The nanobody covered a surface of a HicB family antitoxin from Gammaproteobacteria where strands and their adjoining loops lie beside a helix rich in glutamate. Its CDR1 faced the helix, while its CDR3 reached from there across the strands. Structures and effects on binding were all computed, and none was measured in an experiment.

Target sequence: MDIQFPAVFEPQEPSGFFVRFVDIPEAITQGEDRIECEYNGAEVLSLILEEYFETEREIPRPSANVKNAHYIAPDAEIQAALLNRWAKNNLPSNGHVVIAPPPTTKECFTKAGQAMATG

Starting nanobody: QVQLVESGGGSVQAGGSLRLSCAASGQKRRLGSLGWFRQAPGKEREGVAALDTSDGSTYYADSVKGRFTVSLDNAKNTVYLQMNSLKPEDTALYYCAASYSGSLRGINEPLFAYWGQGTQVTVSA

Modelled complex:
Amino acid sequence: MDIQFPAVFEPQEPSGFFVRFVDIPEAITQGEDRIECEYNGAEVLSLILEEYFETEREIPRPSANVKNAHYIAPDAEIQAALLNRWAKNNLPSNGHVVIAPPPTTKECFTKAGQAMATG
Amino acid sequence: QVQLVESGGGSVQAGGSLRLSCAASGQKRRLGSLGWFRQAPGKEREGVAALDTSDGSTYYADSVKGRFTVSLDNAKNTVYLQMNSLKPEDTALYYCAASYSGSLRGINEPLFAYWGQGTQVTVSA
Repeated sequence: MDIQFPAVFEPQEPSGFFVRFVDIPEAITQGEDRIECEYNGAEVLSLILEEYFETEREIPRPSANVKNAHYIAPDAEIQAALLNRWAKNNLPSNGHVVIAPPPTTKECFTKAGQAMATG
Repeated sequence: QVQLVESGGGSVQAGGSLRLSCAASGQKRRLGSLGWFRQAPGKEREGVAALDTSDGSTYYADSVKGRFTVSLDNAKNTVYLQMNSLKPEDTALYYCAASYSGSLRGINEPLFAYWGQGTQVTVSA
């Protein structure tokens, strides 16, 4: 399973979209189409989360069920660090993190299948 | 985390010049976009100039074209705004802004995630 954060793709002039993450305000980028937005989004998300780890900032959990969002996963190393961080935070509460097994390779890795506003 | 510190603001008579500086630090990698924005009292913040660090492309508001020049000193991680032929209408608080994203298409404020505290420019008639 991939840990994924919701991003909103907002149209910009003259073309393309801004990509901003609902939970991680510094993670902002852009792209011309959905594929580029998802690629650039994953890159900037990973970079900013790395900054959060280095500065020991609280890392919010991804907001669930954000309408019209594109759910994007950071790099695998960042995901492992998030799981470790959140497991430590949950030990006293006996809390549950919803973690599904990693997806098999026989499925397309399509996140929520919402089309971009223009595409 | 990226921090931006502006300097070089001040008071000048119309027709004069000022050079603003913005020192960037704390970035994890090279910033893709750098820009200058301004806000006069009671008005919305507006874009003044921006620079795409990947190819050196620059963008200017129509109101400052030919008078203002944005430039970057990579060695110092410092972006400059040279302001010539200043007018009273240029009076504002000037902000430096940055983004890790490049490939600018103009001075698009929503792209800029990091902002300085601002430096005041006052142009008297």

Residues are numbered sequentially along each chain, without an antibody numbering scheme.

## Variant 1: positions 26, 101 and 114

G26->N/S101->K/Y114->R was predicted to weaken binding greatly. In the starting binder, G26 in CDR1 only grazed target E51, while in CDR3, S101 hydrogen-bonded to target T29 and Y114 to E51. The variant could not be placed reliably on the target, so its contacts were unknown and no single mutation could be blamed.

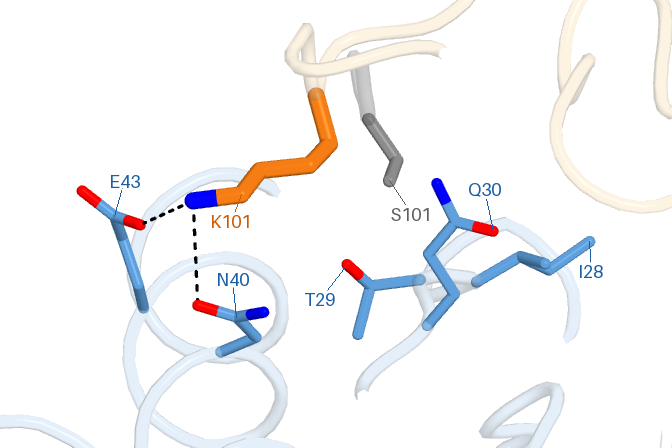
S101->K near target I28, T29 and Q30, with the old side chain in gray, the new one in orange and target residues in blue. Throughout, dashed lines are the polar contacts of just the one model drawn; the description keeps to bonds found in a majority of the models.

## Variant 2: positions 105, 111 and 114

R105->N/L111->G/Y114->L ranked far lower than the starting design. Binder R105 had formed a salt bridge with target E32, L111 had rested against F18, T29 and Q30, and Y114 against E26. Again no trustworthy pose emerged. Removing a charge and so much CDR3 bulk at once may have left the loop too little to grip with.

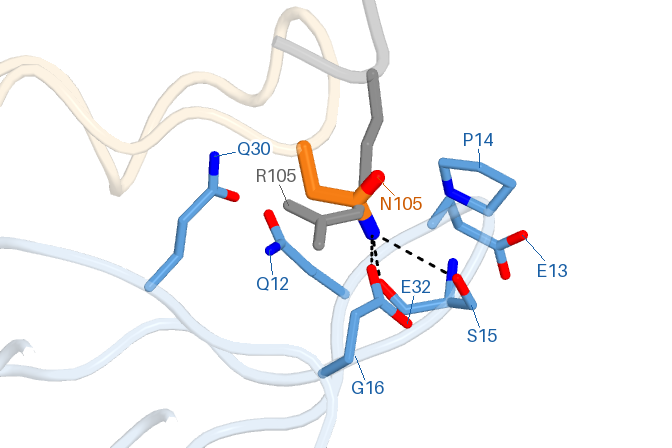
R105->N near target P14, S15, Q30 and E32.

## Variant 3: positions 29, 101 and 110

R29->Q/S101->T/P110->F left predicted binding about the same. In a shifted pose, binder Q29 still touched target L47 but lacked the arginine's salt bridge to E43. Binder T101 hydrogen-bonded to the backbone of target I28 instead of to T29, and F110 lay against target F18 as the proline had. Gains and losses may have cancelled, and the mutations were dropped.

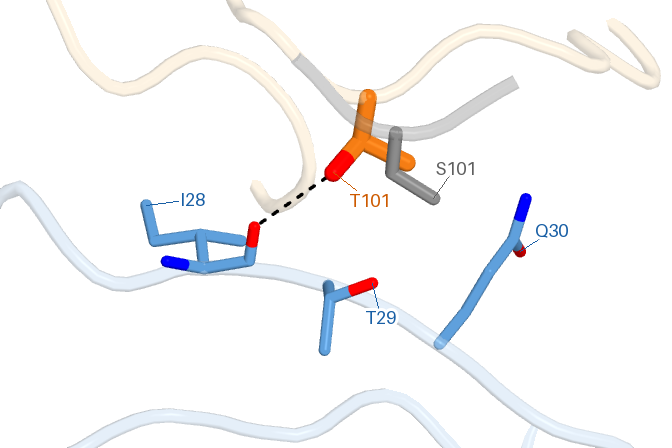
S101->T beside target I28, T29 and Q30.

## Variant 4: position 103

S103->N ranked level with the starting design and was not kept. This CDR3 residue held target Q30 through a backbone hydrogen bond, which either side chain allowed, and the new amide found no partner.

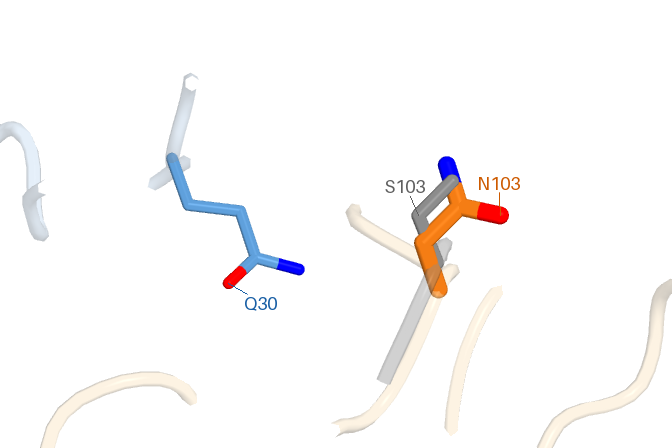
S103->N beside target Q30.

## Variant 5: positions 103, 110 and 113

S103->N/P110->E/A113->P brought a predicted gain and became the best design so far. Binder N103 now added a hydrogen bond to target N40. Binder E110 stayed against target F18 and formed a salt bridge with R20, though it also sat near the like charge of E10. Binder P113 kept the alanine's contacts with target E26 and I28, and its ring may have stiffened CDR3.

Elsewhere, binder R29 gained a salt bridge to target E50, while K28 lost its own to E54. Since S103->N alone had made no difference, the gain probably needed at least one of the other mutations.

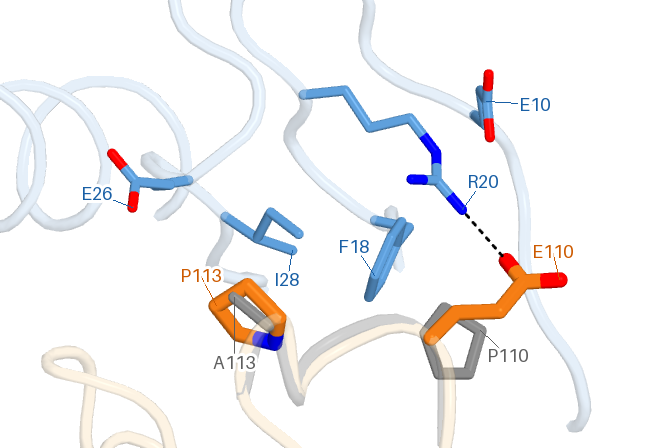
P110->E/A113->P near target E10, F18, R20, E26 and I28, with the old binder laid onto the new pose.

## Variant 6: position 28

K28->R was predicted to strengthen binding and was carried forward. Like the lysine, this CDR1 arginine made a backbone hydrogen bond to target E51 and lay against E54, although it packed less against E51. Its neighbour, binder R29, gained a backbone hydrogen bond to E51. With the charge unchanged, the benefit may have come from seating the loop better on the helix.

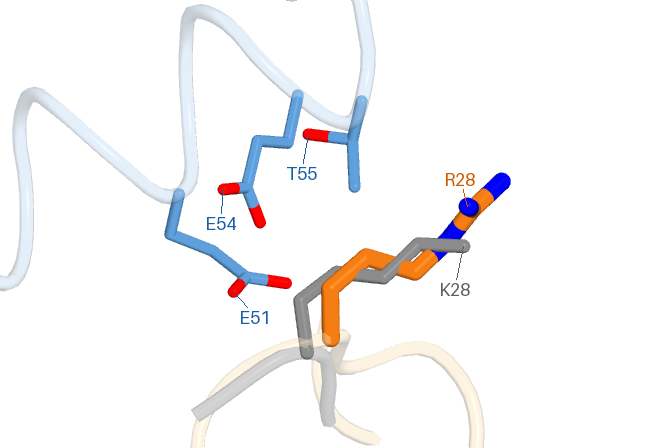
K28->R near target E51, E54 and T55.

## Variant 7: position 100

Y100->F ranked higher, giving a new best design so far. The CDR3 ring still lay against target I48 and E51, but the hydroxyl and its hydrogen bond to E51 were gone. A hydroxyl gives up water on entering an interface, and here its bond may not have repaid that cost.

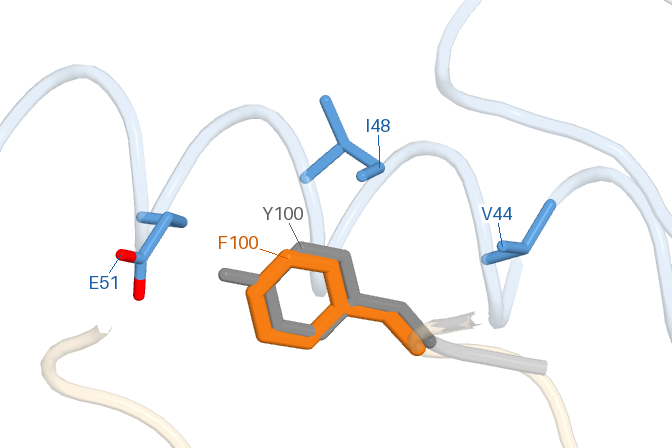
Y100->F near target V44, I48 and E51.

## Variant 8: position 114

Y114->R produced a large predicted loss. The binder's tyrosine had leaned on target E26 and hydrogen-bonded to it. Arginine formed salt bridges with E26 and E51, but the pose shifted, and binder R28 and R29 both lost their backbone hydrogen bonds to E51. Matching the target's charge apparently could not make up for losing the ring and unseating CDR1.

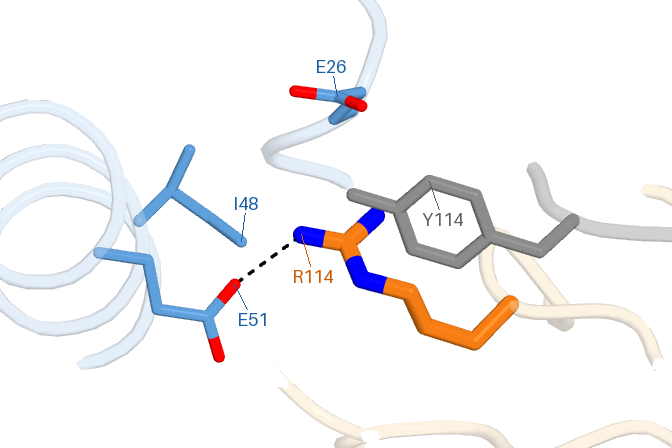
Y114->R near target E26, I48 and E51.

## Variant 9: position 28

R28->Y was predicted to weaken binding. In the best design so far, binder R28 lay along target E54 and T55, with its backbone bonded to E51. Tyrosine merely brushed E51, and binder R29 lost its salt bridge to E54. A stiff, neutral ring seemed a poor substitute for a flexible, positive chain at this acidic end of the helix.

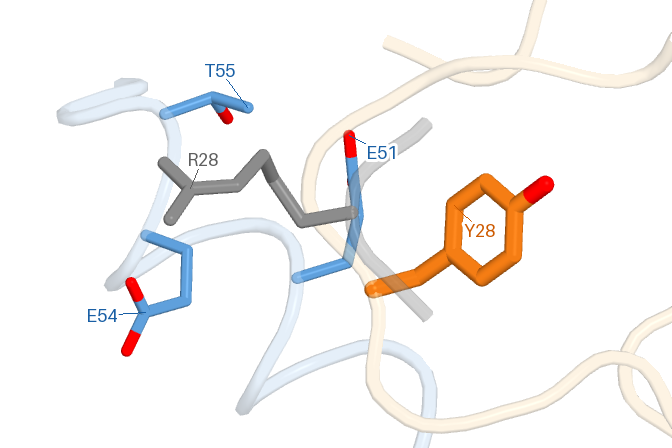
R28->Y near target E51, E54 and T55.

## Variant 10: position 99

S99->D ranked lower. Both serine and aspartate at this CDR3 position made only marginal contact with target I28, so the contacts did not explain the result. An unpaired negative charge near an acidic surface was one possible cause.

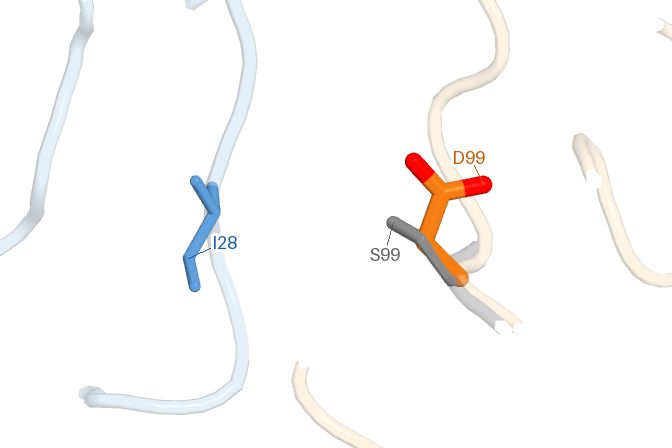
S99->D beside target I28.

## Variant 11: positions 28, 100 and 113

R28->K/F100->Y/P113->A, which restored three starting residues, ranked far lower. Binder K28 formed a salt bridge with target E54 but lacked the backbone bond to E51, and R29 lost its bridge to E54. Binder Y100 touched target I48 but no longer E51, while A113 kept the proline's contacts. The loss agreed with the earlier gains at positions 28 and 100, but left the proline's own contribution unresolved.

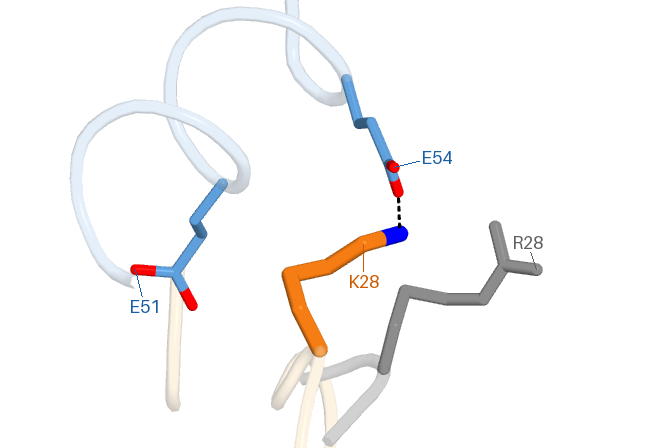
R28->K near target E51 and E54, with the old binder laid onto the new pose.

## Variant 12: position 110

With E110->Q, predicted binding was essentially unchanged, and the glutamate stayed. Glutamine kept the contact with target F18 and gave up both the salt bridge and the backbone hydrogen bond to R20. It also removed the like-charge encounter with target E10, so the lost attraction and the relieved repulsion may have balanced.

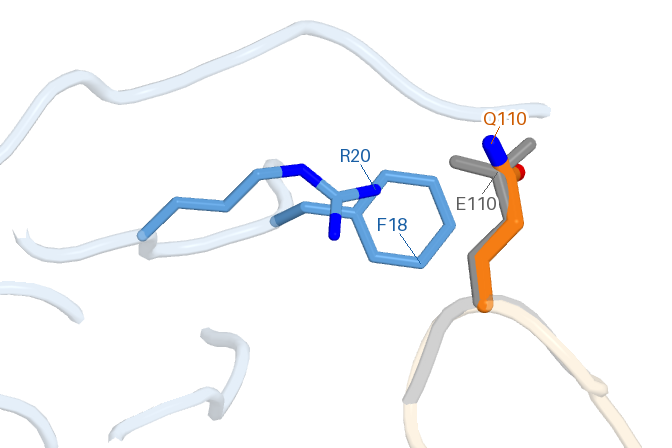
E110->Q near target F18 and R20.

## Variant 13: position 105

R105->L led to a predicted loss. The CDR3 arginine had stretched along target Q30, hydrogen-bonded to the backbone of S15 and paired with E32. Leucine, shorter and nonpolar, scarcely reached Q30 and E32. This site appeared to need both length and a positive, hydrogen-donating tip.

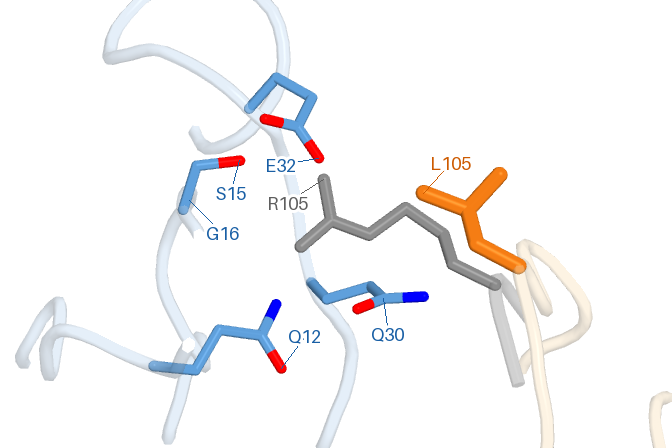
R105->L near target S15, Q30 and E32.

## Variant 14: position 29

R29->H ranked about the same and was not adopted. The CDR1 arginine's salt bridges to target E50 and E54 disappeared. Histidine, however, nestled against E50, E51 and E54, kept the backbone bond to E51 and added another hydrogen bond to it. Close polar contact seemed able to stand in for charge here.

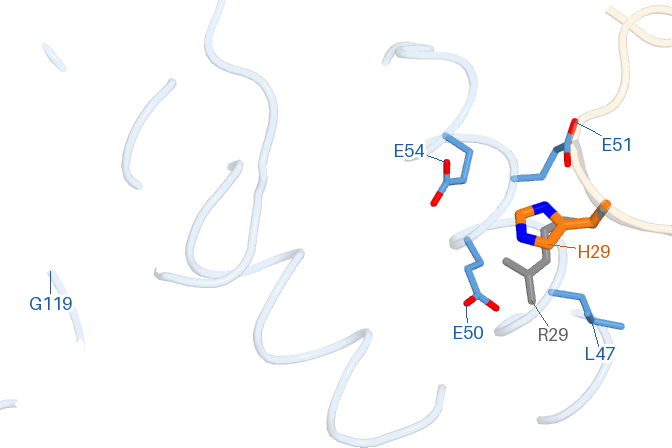
R29->H near target L47, E50, E51 and E54.

## Variant 15: position 28

For R28->V, the ranking fell. The short, branched valine made no lasting contact with the target, and binder R29 lost its backbone bond to target E51 and its salt bridge to E50. Binder R30 picked up a bridge to target E54, evidently too little to compensate. As with tyrosine, replacing R28 also disturbed its neighbour, suggesting that it helped position CDR1.

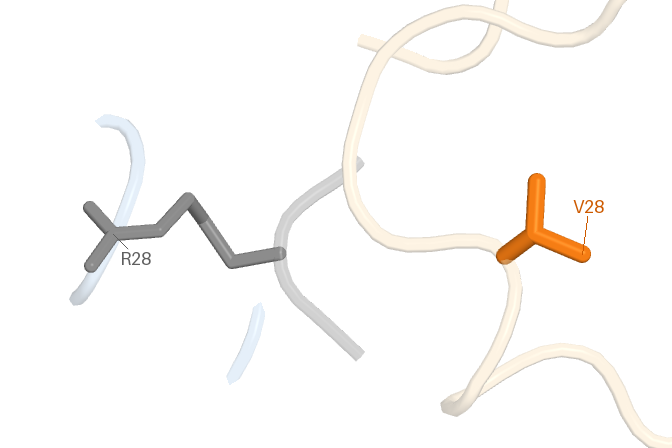
R28->V, with the old binder laid onto the new pose and no target residue close enough to be drawn.

## Variant 16: position 108

N108->S made little predicted difference and was set aside. Serine at this CDR3 position touched target F18, as asparagine had. Binder E110 lost both its bridge to target R20 and its closeness to E10, again suggesting that these charges had little net effect.

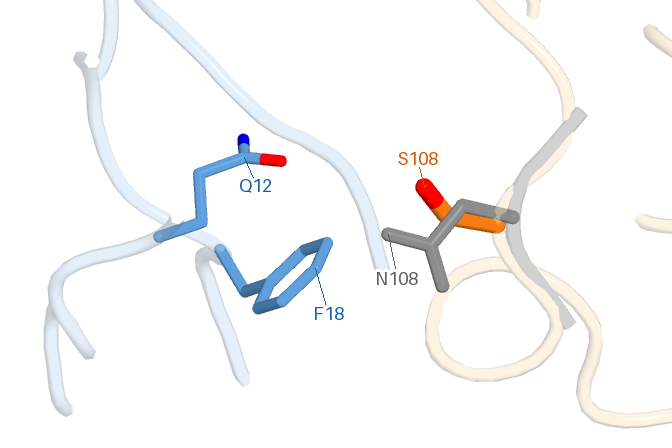
N108->S near target Q12 and F18.

## The final design and the target's preferences

The best design overall was variant 7, which carried K28->R/Y100->F/S103->N/P110->E/A113->P. It ranked far higher than the starting design, and its interface was predicted with confidence.

Final nanobody: QVQLVESGGGSVQAGGSLRLSCAASGQRRRLGSLGWFRQAPGKEREGVAALDTSDGSTYYADSVKGRFTVSLDNAKNTVYLQMNSLKPEDTALYYCAASFSGNLRGINEELFPYWGQGTQVTVSA

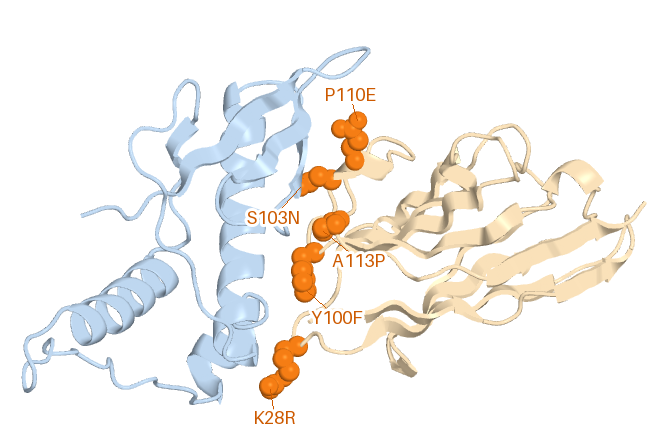
The whole final complex, with the target in pale blue, the binder in pale orange and the side chains that differ from the start as orange spheres.

On the helix, the predictions favored arginine at binder position 28 over lysine, tyrosine or valine, with the CDR1 backbone bonded to target E51. Position 29 accepted arginine or histidine, and position 100 preferred phenylalanine to tyrosine against target I48 and E51.

Across the strands and loops, they favored R105 reaching target E32 and Y114 resting on E26. Binder S101, N103, L111 and P113 covered the stretch from target E26 to Q30, although their individual value was not established. Beside target F18, position 108 accepted either small polar residue tried, and position 110 did not need a charge.

The predictions argued against aspartate at binder position 99, leucine at 105 and arginine at 114. Acidic as this surface was, new salt bridges did not pay when they came at the expense of CDR1's backbone bonds to the helix.